# Mutating a nanobody against 8-oxo-dGTP diphosphatase

Target, 8-oxo-dGTP diphosphatase from Pseudomonadota: MTSPLPAPVPCVGVVCLRGDDVLLIRRGRAPMAGAWSLPGGRMEPGERATEAALRELREETGVEAEITGLIDVVDGIFPEAGRHYVLVDYAARWLSGEPTAGDDALEARFVPLDQVETLVDWDETRRVIRLAVATREG

Starting nanobody, numbered sequentially along the chain: QVQLVESGGGLVQPGGSLRLSCAASGFTFSKYIMIWVRQAPGKGPEWIAYIGQRRSYFRDDSTKGRFTISRDNAKNTLYLQMTSLKPEDTALYYCARAAEPIGEIIYRGPGTQVTVSS

Predicted starting complex, target first:
Amino acid sequence: MTSPLPAPVPCVGVVCLRGDDVLLIRRGRAPMAGAWSLPGGRMEPGERATEAALRELREETGVEAEITGLIDVVDGIFPEAGRHYVLVDYAARWLSGEPTAGDDALEARFVPLDQVETLVDWDETRRVIRLAVATREG
Amino acid sequence: QVQLVESGGGLVQPGGSLRLSCAASGFTFSKYIMIWVRQAPGKGPEWIAYIGQRRSYFRDDSTKGRFTISRDNAKNTLYLQMTSLKPEDTALYYCARAAEPIGEIIYRGPGTQVTVSS
């Protein structure tokens, strides 16, 4: 017997690369305040997923970038909690702007890729960053 | 099936110590961020600390110097060591697993009661 699930909530995440650095934010909101993660969030009505990705990037960090590809689509299906998410992760190339933390972030900065394994605690976040790096030029 | 079962609560006098345990099953424990949360009667839930694969984080308040979070991945167990307990620490304490990358609490245990009273 399975409980009904709500409609999926579409979300986006962005691996924005500048040379050998990746753009991360440090979360300001509980329950995971202080953790480093990718910029991202929920899609708004009427947005293409790539539009949502770039909007979230600008809102959270002030950075302009161009989408370079799709990394992965991740399902979050949690029947016991009544939650269902679809997360679309994009790779992006930095175009301009120095990171400045937005409303809900404590920090935003480009972090050297060789520090990701020690700085980023989330296994999924580390995985998608590695995928983005592995599939780019150089 | 994800299960989280807390233990180690009880009645303790002010100034005392307790160690809470949370036994986890039904998932790869070492892979996930684990959280201790408490809820006093008539109040909303209050996160205390969480621990990831590499780091621990505390809410910046009076519990930070008195409480320690740790995990034993070989035993699939999360711990909360509490010292210098005060009456205001009286609450139901439960462990939780967050859902990455969303950062929401998705699974939680039933909790263990801690009562600090003289």

All structures and changes in binding described here are computational predictions, not laboratory observations.

## Mutant 1

In the binder's CDR3, G103 grazes target R27, P31, M32 and W122, E104 forms a salt bridge with R83 and a hydrogen bond with Y85, and Y107 rests on F78 and E80. What do G103→L, E104→F and Y107→R do together?

Result: The calculation disfavors them, so the starting design remains the incumbent. No reliable binding pose emerges, and the three effects cannot be separated.

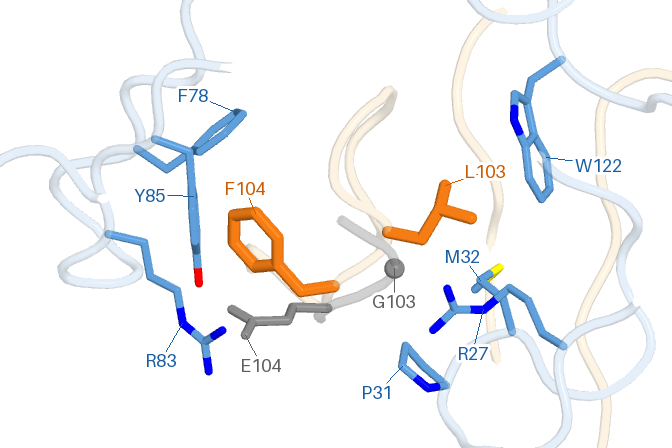
E104→F and G103→L (old side chains gray, new orange) are shown with target R27, M32, R83 and Y85 (blue). The close-ups each come from a single predicted structure, whose polar contacts are dashed; a bond that most other predictions lack is treated as absent in the text.

## Mutant 2

What does G103→N do alone, at the glycine that grazes target R27, P31, M32 and W122?

Result: It is favored and becomes the incumbent. The asparagine lies against target R27, P31 and M32 and hydrogen-bonds to the M32 backbone. Its small amide probably fills spare room while pairing with an exposed loop.

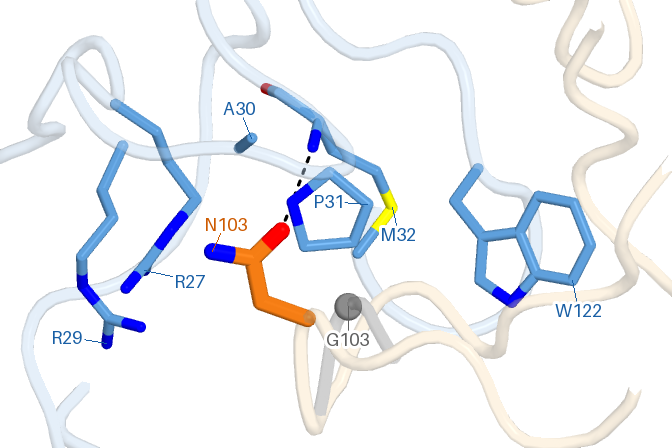
G103→N is shown beside target R27, P31, M32 and W122.

## Mutant 3

Binder E104 now forms salt bridges with target R42 and R83 and hydrogen-bonds to Y85. How does E104→F fare by itself?

Result: It is strongly disfavored, with no dependable pose. Phenylalanine can make none of those bonds, which suggests that the two arginines need an acidic partner.

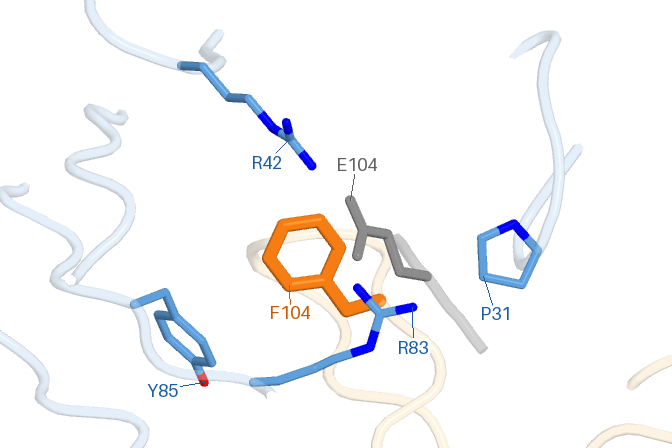
E104→F appears with target R42, R83 and Y85.

## Mutant 4

Binder I33, in CDR1, rests on target M32 and W122, while R54, in CDR2, bonds to E117 and D121 near the like-charged R126. What follows from I33→D with R54→Y?

Result: The calculation strongly disfavors the pair and cannot place the binder with confidence. Putting a charge against nonpolar residues could be responsible, as could losing the salt bridge to target E117.

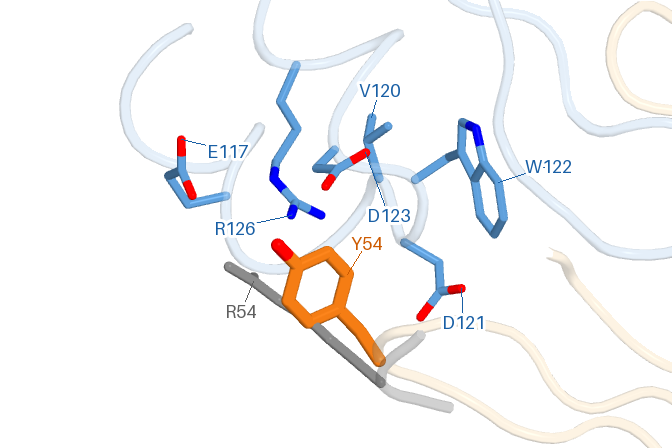
R54→Y, laid onto the earlier design's pose, is shown with target E117, D121 and R126.

## Mutant 5

G52, in CDR2, only brushes target D121. What is the effect of G52→N?

Result: This mutation is strongly disfavored and yields no convincing pose. The glycine's faint contact does not explain why, though the site may lack room for a side chain or need glycine's backbone flexibility.

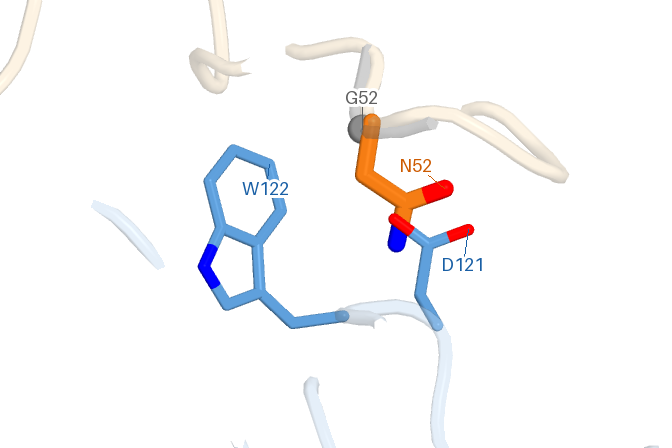
G52→N, laid onto the earlier design's pose, is shown with target D121 and W122.

## Mutant 6

Q53, in CDR2, hydrogen-bonds to target D121 and D123 and touches W122, while binder N103 meets R27, P31 and M32. How do Q53→K and N103→E compare with the incumbent?

Result: They are strongly disfavored by the calculation, leaving the pose uncertain. Both new charges have opposite charges nearby, but that apparently does not make up for replacing the amides.

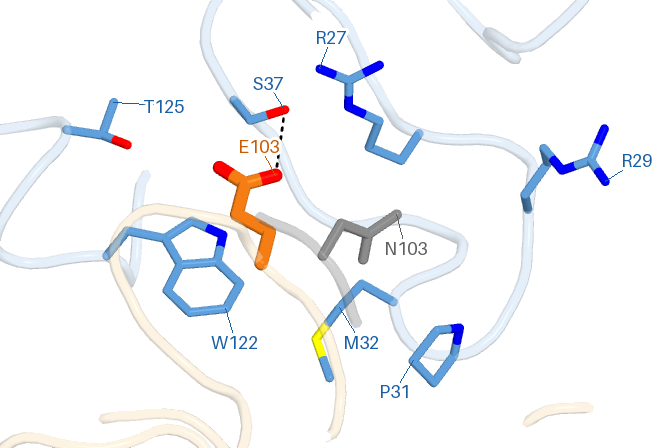
N103→E is drawn with target R27, R29, P31 and M32.

## Mutant 7

Y57, in CDR2, covers target G34 and A35. In CDR3, A98 skims target P31 and I102 leans on Y85. What happens with Y57→L, A98→S and I102→E?

Result: The trio is strongly disfavored, and no trustworthy pose is found. A charge in place of nonpolar contact with target Y85 is one possible cause, but it is not tested alone.

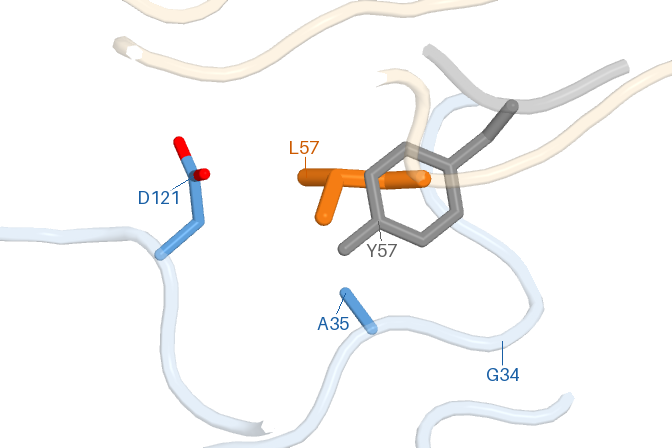
Y57→L is shown near target G34, A35 and D121.

## Mutant 8

Binder R54 forms a salt bridge with target E117, and binder I102 sits against Y85. What about R54→N with I102→L?

Result: The calculation strongly disfavors this mutant and settles on no clear pose. As in mutant 4, losing arginine beside an acidic patch may matter, although the reshaped side chain at 102 could also contribute.

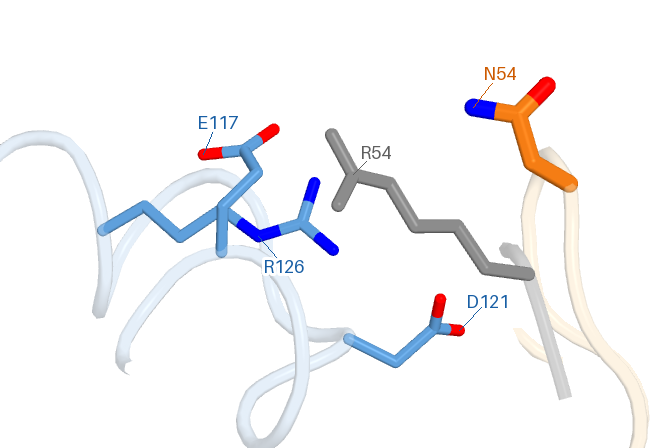
R54→N appears with target E117, D121 and R126.

## Mutant 9

What does I102→A do, shortening the side chain that leans on target Y85?

Result: It is disfavored. Alanine still touches Y85, but binder N103 loses its bond to the target M32 backbone, and binder V2 and E100 lose contact with E80 and M32, respectively. Isoleucine's bulk may help hold CDR3 in position.

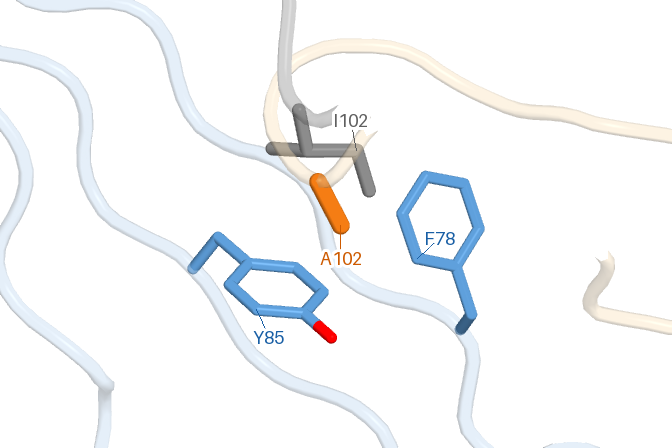
I102→A is shown beside target F78 and Y85.

## Mutant 10

Binder N103 touches target R27 and P31 and bonds to the M32 backbone. What comes of lengthening it by one carbon, N103→Q?

Result: The longer amide is disfavored by the calculation. It hydrogen-bonds to target R27 and still touches M32, but gives up P31 and the backbone bond. Asparagine's reach seems better matched to this loop.

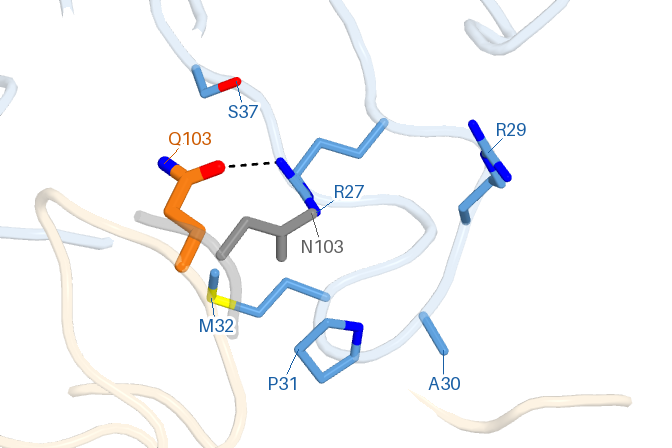
N103→Q is drawn with target R27, P31 and M32.

## Mutant 11

R55, in CDR2, hydrogen-bonds to target T118 and D121. In CDR3, A98 skims target P31 and P101 rests on L87. How do R55→K, A98→V and P101→R fare?

Result: The calculation strongly favors them, and all three join the incumbent. K55 keeps the old bonds, V98 fits against target P31 and M32, and R101 adds a salt bridge to target D89 while still touching L87. The new charge pair and fuller nonpolar contact are plausible reasons, though neither is isolated.

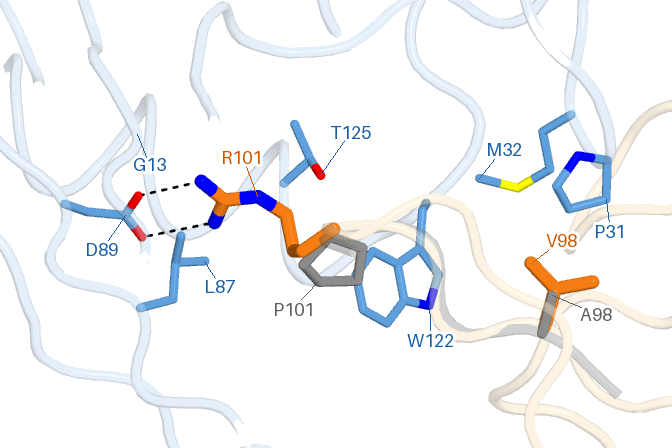
P101→R and A98→V are shown with target P31, M32, L87 and D89.

## Mutant 12

Binder R101 pairs with target D89, and binder N103 now bonds to the backbone of R29, A30 and M32. What do R101→E and N103→Q bring?

Result: This combination is disfavored. E101 only grazes target V74 and L87, while Q103 trades the loop backbone for bonds to target R27 and S37. The lost salt bridge probably costs something, but N103→Q is already disfavored alone.

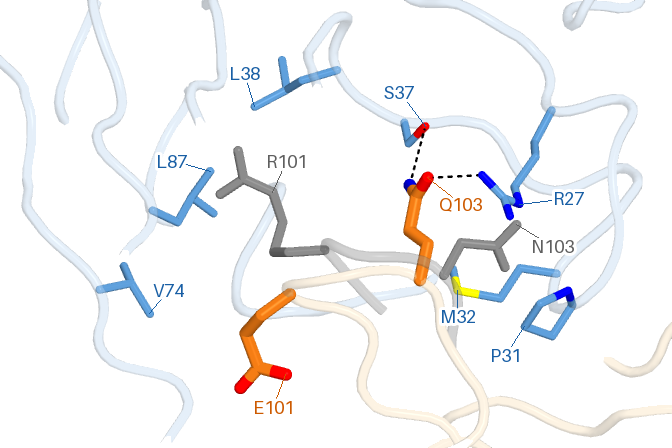
N103→Q and R101→E appear with target R27, S37, V74 and L87.

## Mutant 13

A99, in CDR3, touches target F78. How does A99→I compare?

Result: The calculation rates it about level, so the incumbent stays. Isoleucine reaches target Y85 as well as F78, but binder Q53 and N103 lose some packing, perhaps cancelling the gain.

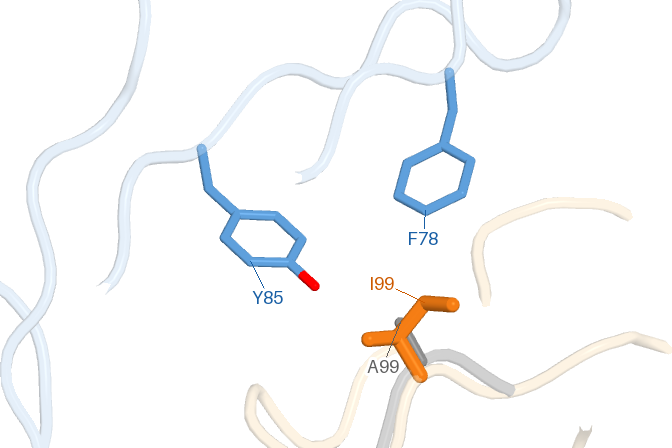
A99→I is shown beside target F78 and Y85.

## Mutant 14

Binder R101 meets target L87 and D89, and I105, also in CDR3, rests on P31. What happens with R101→H and I105→V?

Result: The pair is disfavored by the calculation. V105 still touches target P31. H101 nestles among target V74, Y85, L87 and W122 and hydrogen-bonds to Y85, yet lacks the bridge to D89. That charge pair may outweigh extra packing, though the valine could share the cost.

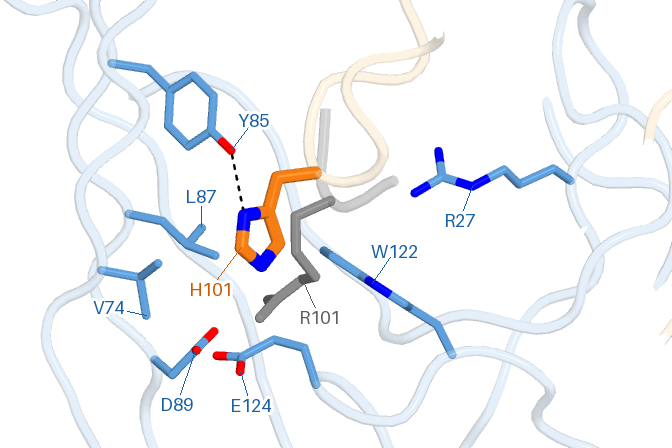
R101→H is drawn with target V74, Y85, L87, D89 and W122.

## Mutant 15

Binder I33 now rests only on target M32, and binder A99 on F78. What is the effect of I33→V with A99→D?

Result: The mutant is favored and takes over as the incumbent. V33 touches both target M32 and W122, while D99 leaves F78 to hydrogen-bond with target Y85. Either the nonpolar fit or the new bond could account for the gain.

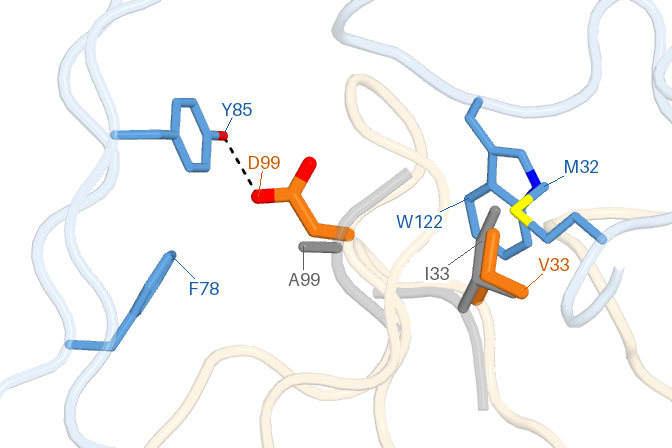
I33→V and A99→D are shown with target M32, F78, Y85 and W122.

## Mutant 16

S30, in CDR1, has no lasting target contact, while binder N103 bonds to the backbone of target R29, A30 and M32. What do S30→G and N103→F do?

Result: The calculation disfavors them. G30 stays clear of the target. F103 touches target R27, M32, S37 and W122 but makes no backbone bonds, and binder Y50 loses its own to M32 and A33. The ring probably disrupts this polar network.

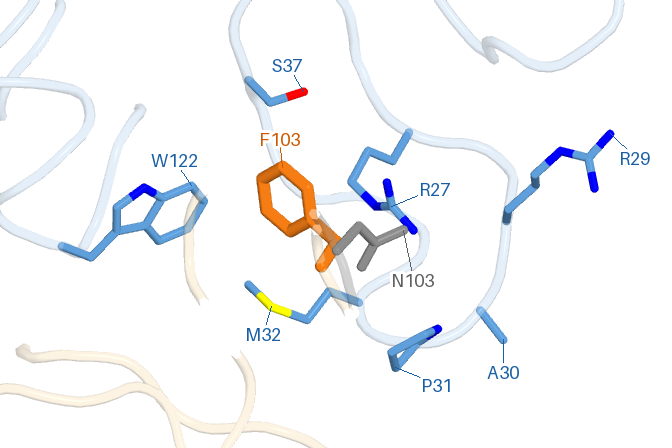
N103→F appears with target R27, M32, S37 and W122.

## What does this target want from a binder?

The best design overall is mutant 15, which the calculation strongly favors over the start. It carries I33→V, R55→K, A98→V, A99→D, P101→R and G103→N.

Final sequence: QVQLVESGGGLVQPGGSLRLSCAASGFTFSKYVMIWVRQAPGKGPEWIAYIGQRKSYFRDDSTKGRFTISRDNAKNTLYLQMTSLKPEDTALYYCARVDERINEIIYRGPGTQVTVSS

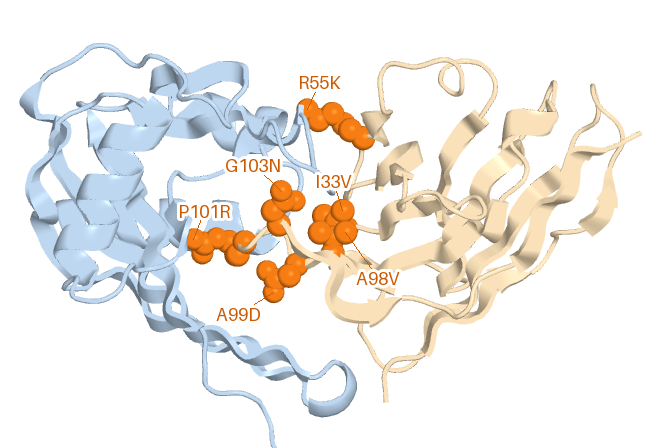
The final complex shows the target in pale blue, the binder in pale orange and the changed side chains as orange spheres.

The predictions favor hydrogen bonds to the target backbone between R29 and A35, supplied by binder N103 and Y50, with nonpolar residues at 33, 35, 98 and 105 covering target P31 and M32. Asparagine at 103 is the only gain traced to a single mutation.

They also favor matched charges: binder E104 for target R42 and R83, and probably binder R101 for D89. Binder I102 and D99 engage target Y85 through bulk and a hydrogen bond, while I106 and Y107 cover target F78. Polar and basic residues at binder 53 to 55 meet the acidic stretch around target D121.

The modelled results argue against a longer amide at 103, phenylalanine at 104, alanine at 102 and asparagine in place of G52. Replacing binder R54 or R101, or putting a large nonpolar residue at 103, also looks unfavorable, though that evidence comes only from combined mutations.